# Mutating an antibody Fv against a Pseudomonas antirepressor domain protein

The target is an antirepressor protein C-terminal domain-containing protein from Pseudomonas.

Target sequence: MNRTVKEAAQVLGIAESKLRDHLRSIKALNRDGTLAARHIGGGKLFMDSRVTTPERLGIRKHYAVLKVTEAGIDWLAKQLGIEIKEIPQKDSAA

Starting Fv, numbered sequentially along each chain: VH: QVQLVQSGAEVKKPGASVKVSCKAFGYTLTISYVHWVRQAPGQGLEWVGWINMAYGNTNYAQKFQGRVTMTRDTSISTAYMELSRLRSDDTAVYYCARYNWRLGAFDIWGQGTMVTVSS VL: DIQMTQSPSSVSASVGDRVTIACRASESIFNDLNWYQQRPGKAPQLLIYAASNLHSGVPSRFSGSGSGTDFTLTINSLQPEDFATYYCQQHKDMRATFGGGTKLEIK

Folding the sequences together gives this model.
Amino acid sequence: MNRTVKEAAQVLGIAESKLRDHLRSIKALNRDGTLAARHIGGGKLFMDSRVTTPERLGIRKHYAVLKVTEAGIDWLAKQLGIEIKEIPQKDSAA
Amino acid sequence: QVQLVQSGAEVKKPGASVKVSCKAFGYTLTISYVHWVRQAPGQGLEWVGWINMAYGNTNYAQKFQGRVTMTRDTSISTAYMELSRLRSDDTAVYYCARYNWRLGAFDIWGQGTMVTVSS
Amino acid sequence: DIQMTQSPSSVSASVGDRVTIACRASESIFNDLNWYQQRPGKAPQLLIYAASNLHSGVPSRFSGSGSGTDFTLTINSLQPEDFATYYCQQHKDMRATFGGGTKLEIK
Repeated sequence: MNRTVKEAAQVLGIAESKLRDHLRSIKALNRDGTLAARHIGGGKLFMDSRVTTPERLGIRKHYAVLKVTEAGIDWLAKQLGIEIKEIPQKDSAA
Repeated sequence: QVQLVQSGAEVKKPGASVKVSCKAFGYTLTISYVHWVRQAPGQGLEWVGWINMAYGNTNYAQKFQGRVTMTRDTSISTAYMELSRLRSDDTAVYYCARYNWRLGAFDIWGQGTMVTVSS
Repeated sequence: DIQMTQSPSSVSASVGDRVTIACRASESIFNDLNWYQQRPGKAPQLLIYAASNLHSGVPSRFSGSGSGTDFTLTINSLQPEDFATYYCQQHKDMRATFGGGTKLEIK
């Protein structure tokens, strides 16, 4: 399951802003908030490309949303010294 | 339980450097942030900076930029703080502390290391 | 860096009294405010995190309140073991600063 930074922060039990602070501190994010090149393809973080309906007059905007993989959650938990008691799983209802 | 144990007291002359160690027992410190805080005799607490044990990156208080270096050795779960060009007003107890991300606070502290700088 | 102003710098009180300590931030820190107790010759110990949450093992006579710039620590029914110095500490943007401390002396 791939998660937004907000969703990842909820699983980790910390504020979204604190998770973003951590990501900046380890240089996972460029100054503009995009994923740093050295983290591309590492299986933990990725940029999910998006195209929004034009804000006005048909202007098309391209932007990306940072996503955290299942492996990324475990990786971040280790880095932050967090023990995750229960990780919400999409398929745990069975 | 987690315990932080620091190196012993140091006496230094002005202009020298000191390196203080902080070793974690019980749980690994290699995946968390270690902060350093000092306290001059009779004075309050003063934040020096932090090191990320996993990546080794650091962030220092402006006052210490250029004089402090924080490092770590993950194989022995140990953080280090080195302060150079010592002066008499660097005389203080230096503490290491674990930043607990769920709390947003320093929940575990080392016992402190007295560093005395005198001629 | 964010400046933390703590008052009073010292207070004398009797066992059983209620004591309130104030801490003010130079800019809004939301609720990124912690309180620590330091007994003479000992390392600081966490009392309160996120402005109002008691750390595990801290007696219920301690409480914290406030948000933004103005925060208080309250000790109800002061006990002899509460003789110590108390510090507030902010951690916004992963950079910490401490208040100047409040020395609590038991009469």

All structures and effects on binding here are computed predictions, not measurements.

## Round 1: Aspartate in place of heavy-chain Tyr33

Q: Does this mutation bring stronger predicted binding than the starting design, our first incumbent?

A: No, predicted binding weakens sharply. Tyr33 rests against target His22 and hydrogen-bonds to it and to target Ser25. With aspartate, no reliable complex emerges, perhaps because a short acid cannot replace the ring's reach and surface.

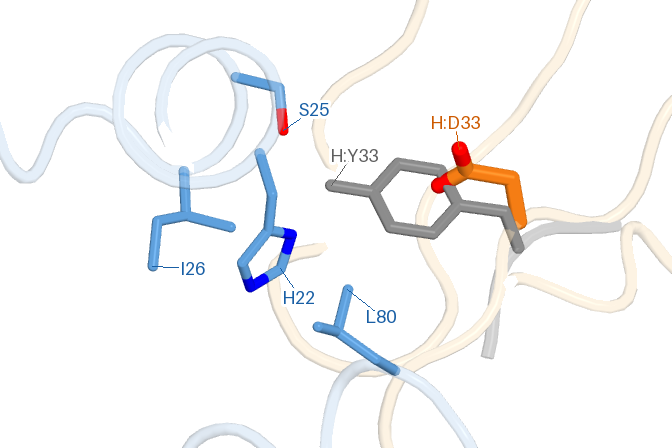
Aspartate (orange) in place of heavy-chain Tyr33 (gray), overlaid on the earlier pose, with target His22 and Ser25 (blue). The close-ups each come from a single predicted structure, whose polar contacts are dashed; the text counts only contacts that most of the models share.

## Round 2: Aspartate in place of light-chain Lys92

Q: Is this charge reversal likely to reinforce the interaction?

A: No, it likely undermines it severely. Lys92 only grazes target Lys18, yet the variant cannot be placed with confidence. That contact explains little, though repulsion from nearby target Asp21 is possible.

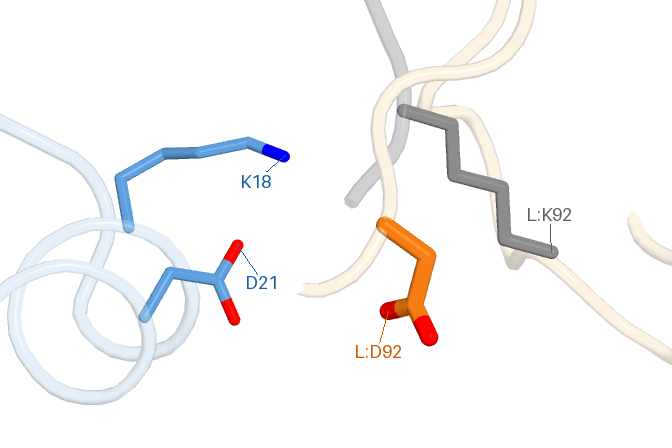
Aspartate in place of light-chain Lys92, with target Lys18 and Asp21.

## Round 3: Glycine in place of heavy-chain Ser32

Q: Would this variant outcompete the incumbent for the target?

A: Yes, it is predicted to, and it becomes the incumbent. Serine sits against target Leu80, whereas glycine merely brushes target Gln79, Leu80 and Gly81. The gains lie elsewhere: heavy-chain Ala54 meets target Gln79, and heavy-chain Thr30 and Arg102 hydrogen-bond to the target backbone at Lys78 and Glu83, respectively. Removing the side chain may let the loops settle closer.

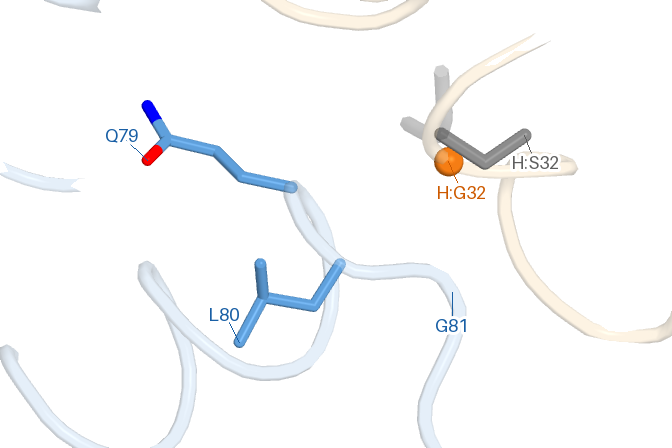
Glycine in place of heavy-chain Ser32, with target Gln79, Leu80 and Gly81.

## Round 4: Serine in place of light-chain Phe30

Q: Does this mutation undermine what the incumbent does well?

A: No, predicted binding roughly keeps pace, and the incumbent stays. Neither residue touches the target steadily. Heavy-chain Trp101 loses contact with target Ile14, while light-chain Asp93 no longer sits near the like-charged target Asp21; these changes may offset each other.

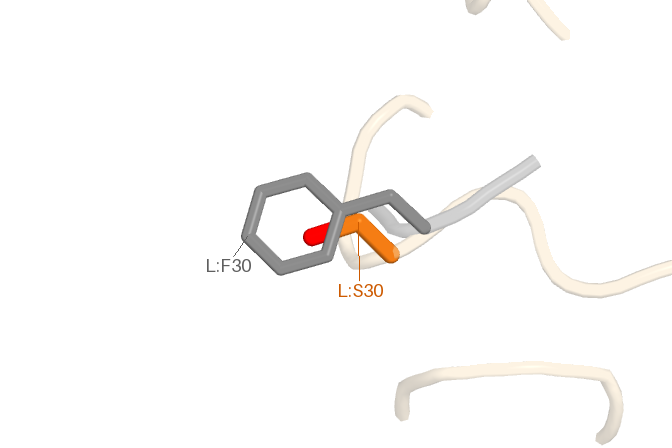
Serine in place of light-chain Phe30, with no target residue close enough to draw.

## Round 5: Threonine in place of light-chain His91

Q: Would ordering this variant give me a better binder?

A: No, a far worse one is expected. His91 hydrogen-bonds to target Lys18 through both backbone and side chain. The threonine variant has no dependable pose, possibly because branching so near the backbone distorts the loop.

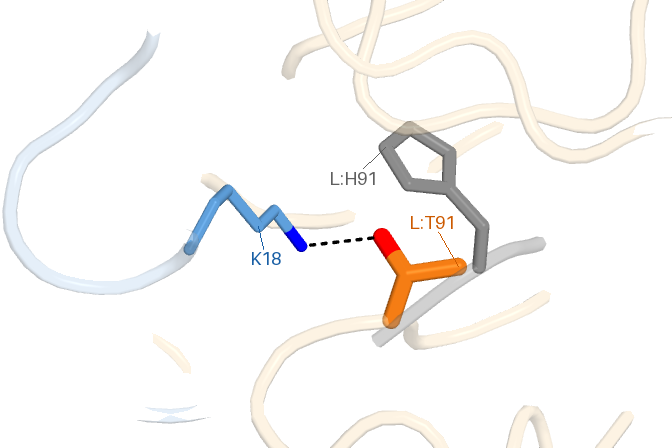
Threonine in place of light-chain His91, with target Lys18.

## Round 6: Aspartate in place of heavy-chain Thr30, phenylalanine in place of heavy-chain Tyr55

Q: Does this pair bring stronger predicted binding than the incumbent's?

A: No, predicted binding falls steeply and the complex becomes uncertain. Thr30 hydrogen-bonds to the backbone of target Lys78, and Tyr55 leans on target Ile26. Each mutation removes a hydroxyl, and either could be responsible.

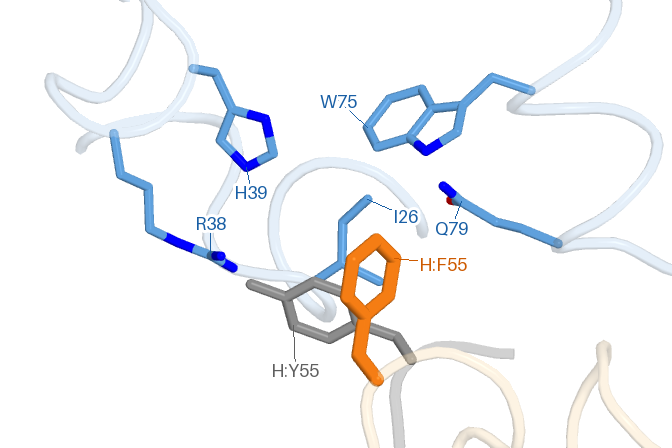
Phenylalanine in place of heavy-chain Tyr55, with target Ile26, Trp75 and Gln79.

## Round 7: Methionine in place of heavy-chain Leu29, asparagine in place of heavy-chain Tyr33

Q: Are these mutations likely to reinforce the interaction?

A: No, they likely weaken it greatly, leaving no trustworthy pose. Leu29 only skims target Ile82, while Tyr33 engages target His22 and Ser25. Round 1 makes the lost tyrosine the likelier cause, though methionine is not tested alone.

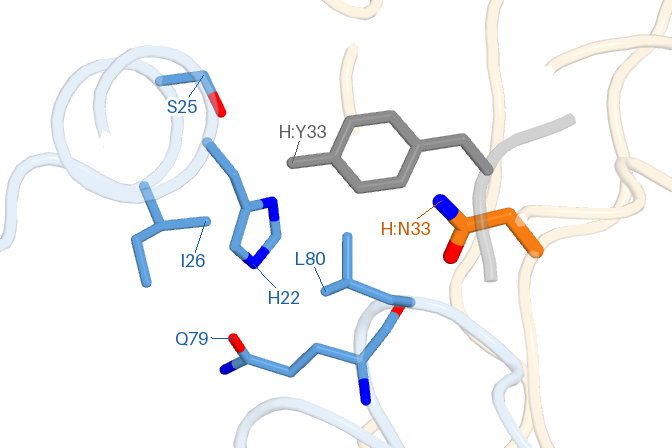
Asparagine in place of heavy-chain Tyr33, with target His22 and Ser25.

## Round 8: Phenylalanine in place of heavy-chain Arg102

Q: Would this variant outcompete the incumbent?

A: No, it is predicted to lose badly, with no clear placement on the target. Arg102 hydrogen-bonds to the target backbone at Leu12 and Glu83. Phenylalanine's side chain cannot donate such bonds, which probably explains the loss.

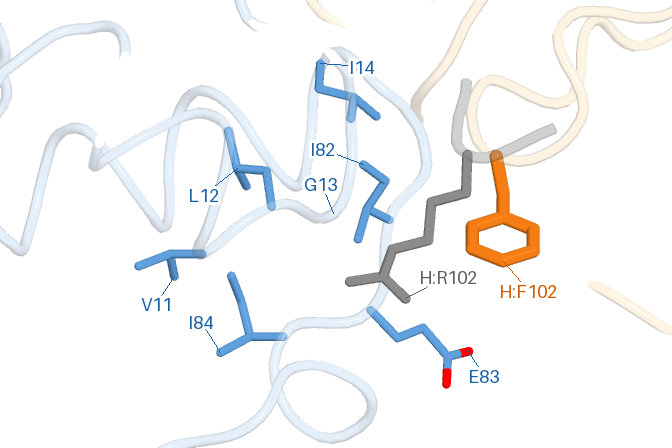
Phenylalanine in place of heavy-chain Arg102, with target Leu12, Ile82 and Glu83.

## Round 9: Histidine in place of heavy-chain Trp101, phenylalanine in place of heavy-chain Arg102

Q: Does this pair undermine the incumbent's strengths?

A: Yes, modelled binding suffers heavily and no credible complex forms. The incumbent's Trp101 nestles among target Ile14, Lys18, His22 and Leu80. Histidine offers less surface, but phenylalanine at 102 already does severe damage alone, so histidine's share is unknown.

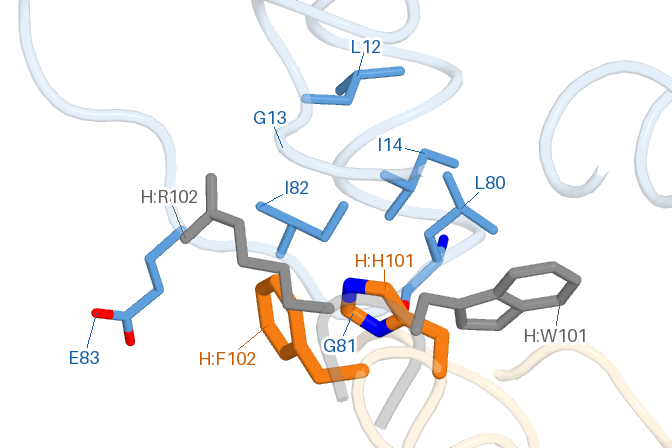
Histidine and phenylalanine in place of heavy-chain Trp101 and Arg102, with target Leu12, Ile14, Leu80 and Glu83.

## Round 10: Methionine in place of heavy-chain Tyr55, asparagine in place of light-chain His91

Q: Would ordering this pair give me a better binder than I have now?

A: Yes, a better one is predicted, and both mutations carry forward. Tyr55 contacts target Ile26, while flexible methionine also reaches target Gln79. Asn91 keeps the backbone hydrogen bond to target Lys18 but lacks histidine's side-chain bond. Light-chain Asp93 also no longer crowds target Asp21. Better packing or less repulsion may help, but neither mutation can be credited alone.

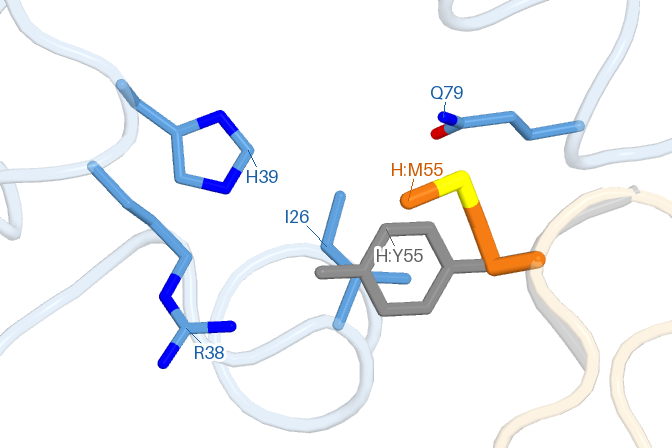
Methionine in place of heavy-chain Tyr55, with target Ile26 and Gln79.

## Round 11: Glutamate in place of heavy-chain Trp101

Q: Does this mutation strengthen predicted binding over the new incumbent's?

A: No, predicted binding is far weaker and the pose unresolved. Tryptophan's partners include target Ile14 and Leu80, a greasy setting probably ill suited to a buried charge.

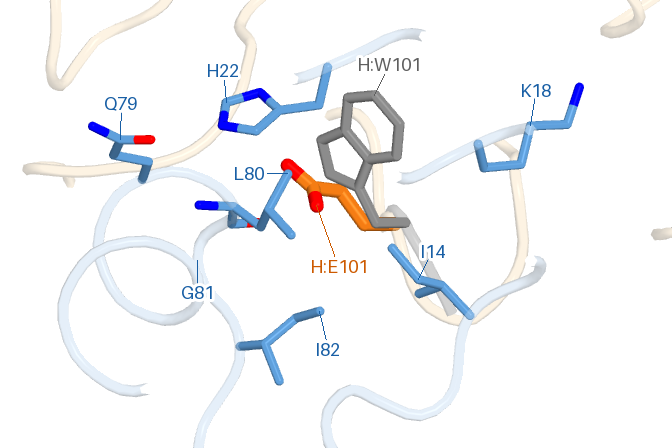
Glutamate in place of heavy-chain Trp101, overlaid on the earlier pose, with target Ile14, Lys18, His22 and Leu80.

## Round 12: Isoleucine in place of heavy-chain Trp101

Q: Is isoleucine likely to reinforce the interaction?

A: No, it likely undermines it badly, and no convincing complex results. Hydrophobicity alone seems insufficient: spanning target Ile14, Lys18, His22 and Leu80 may take tryptophan's broad, flat ring system.

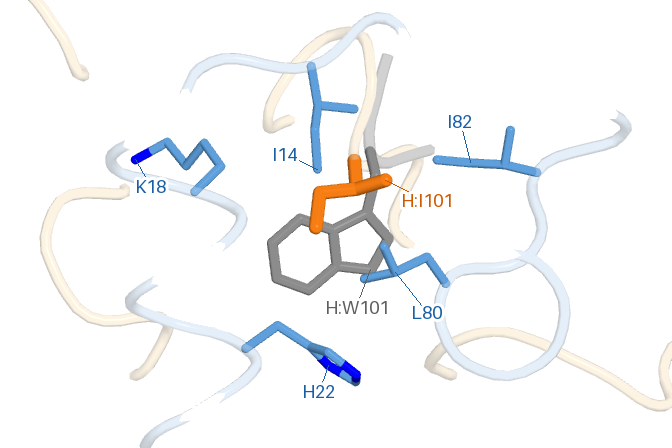
Isoleucine in place of heavy-chain Trp101, with target Ile14, Lys18, His22 and Leu80.

## Round 13: Tyrosine in place of heavy-chain Arg102

Q: Would this variant outcompete the incumbent for the target?

A: No, it is expected to lose by a wide margin, and its placement is doubtful. Here Arg102 lies against target Ile82 while bridging the target backbone at Leu12 and Glu83. Tyrosine's hydroxyl probably cannot reproduce that bridge.

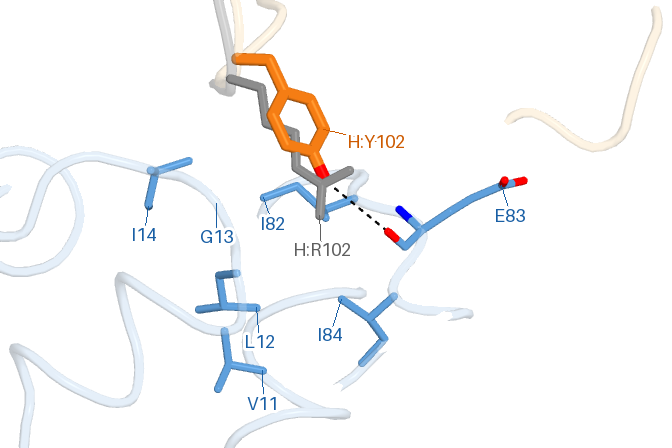
Tyrosine in place of heavy-chain Arg102, with target Leu12, Ile82 and Glu83.

## Round 14: Alanine in place of heavy-chain Trp101

Q: Does alanine undermine what the incumbent does well?

A: Yes, computed binding is far worse. Alanine retains target Leu80 but loses target Ile14, Lys18 and His22. Hydrogen bonds from heavy-chain Asn57 and Arg102 to the target backbone at Ser25 and Glu83 also vanish. Heavy-chain Ile31 gains contact with target Lys78 and Gly81, and heavy-chain Gly32 a backbone bond to that lysine, apparently without compensating.

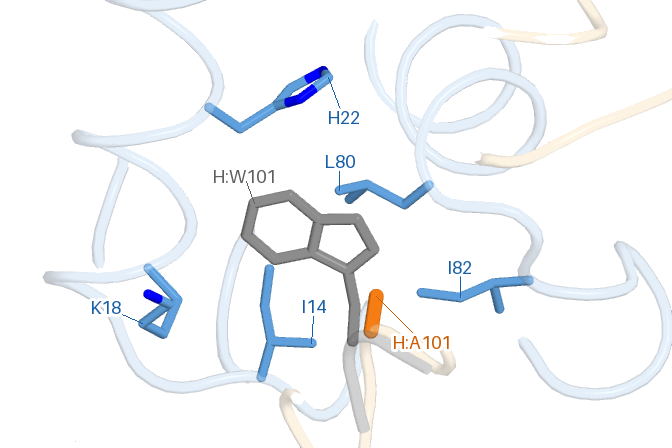
Alanine in place of heavy-chain Trp101, with target Ile14, Lys18, His22 and Leu80.

## Round 15: Tyrosines in place of heavy-chain Ile31 and Met55

Q: Would ordering this variant get me a better binder?

A: No, a much worse one is predicted. Ile31 hardly reaches target Gly81, whereas Tyr31 presses on target Lys78 and Gln79. Tyr55 keeps methionine's contacts with target Ile26 and Gln79, adds target Trp75, and hydrogen-bonds to that glutamine. Heavy-chain Gly32 also gains a backbone bond to target Gln79. These richer contacts do not explain the result.

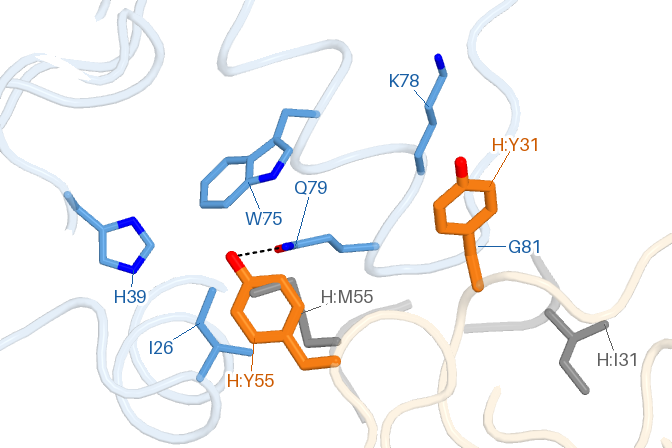
Tyrosines in place of heavy-chain Ile31 and Met55, with target Ile26, Trp75, Lys78 and Gln79.

## Round 16: Isoleucine in place of heavy-chain Gly32, tyrosine in place of heavy-chain Arg102

Q: Does this pair bring stronger predicted binding?

A: No, predicted binding drops greatly, without a reliable pose. Isoleucine might crowd target Gln79 through Gly81, which glycine just brushes. However, replacing arginine's backbone bridge with tyrosine is already very costly alone, so isoleucine's effect stays unclear.

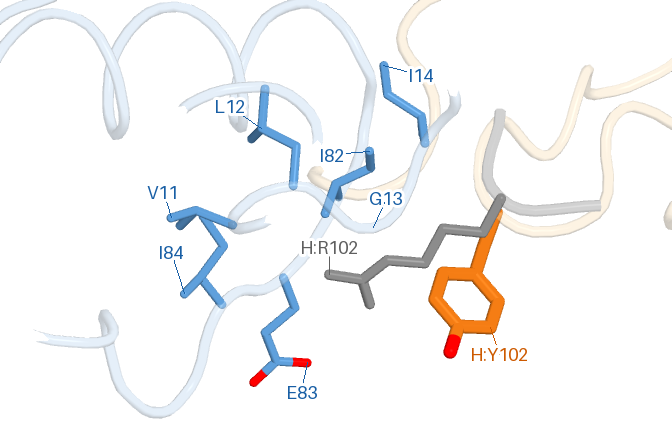
Tyrosine in place of heavy-chain Arg102, overlaid on the earlier pose, with target Leu12, Ile82 and Glu83.

## Round 17: Isoleucine in place of heavy-chain Asn52

Q: Is this mutation likely to reinforce the interaction?

A: Yes, it likely does, and the variant becomes the incumbent. Asparagine only grazes target His22, Ile26 and Gln79. Isoleucine settles against target Ser25, which loses its hydrogen bond to heavy-chain Tyr33. A snugger nonpolar fit against this helix may outweigh that bond.

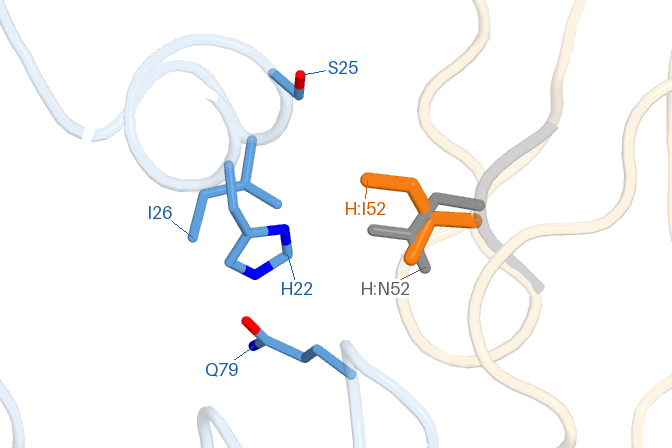
Isoleucine in place of heavy-chain Asn52, with target His22, Ser25, Ile26 and Gln79.

## The resulting design

The best design overall carries heavy-chain Gly32, Ile52 and Met55 with light-chain Asn91, and is predicted to bind far better than the start.

Its sequence: VH: QVQLVQSGAEVKKPGASVKVSCKAFGYTLTIGYVHWVRQAPGQGLEWVGWIIMAMGNTNYAQKFQGRVTMTRDTSISTAYMELSRLRSDDTAVYYCARYNWRLGAFDIWGQGTMVTVSS VL: DIQMTQSPSSVSASVGDRVTIACRASESIFNDLNWYQQRPGKAPQLLIYAASNLHSGVPSRFSGSGSGTDFTLTINSLQPEDFATYYCQQNKDMRATFGGGTKLEIK

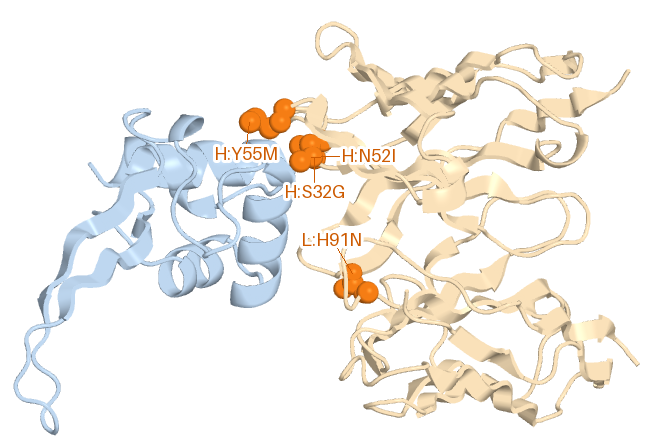
The final complex, with the target pale blue, the binder pale orange and mutated side chains as orange spheres.

## What this target wants

The predictions favor a broad aromatic at heavy-chain 101, where tryptophan covers target Ile14, Lys18, His22 and Leu80. Beside it they favor a long hydrogen-bond donor, heavy-chain Arg102, reaching the target backbone at Leu12 and Glu83. Heavy-chain Tyr33 supplies a ring and hydroxyl for target His22, while heavy-chain Trp50, Ile52 and Asn57 gather around target Ser25.

Glycine is preferred at heavy-chain 32 and nonpolar isoleucine at 52. Heavy-chain Met55, against target Gln79, is favored together with light-chain Asn91. The light chain holds target Lys18 through a salt bridge from its Asp32 and backbone bonds from its Asn91 and Lys92.

The predictions argue against shrinking heavy-chain Tyr33 or Trp101, aromatics at heavy-chain 102, threonine at light-chain 91 and aspartate at light-chain 92. They also disfavor paired tyrosines at heavy-chain 31 and 55, a reminder that more contacts need not mean better predicted binding.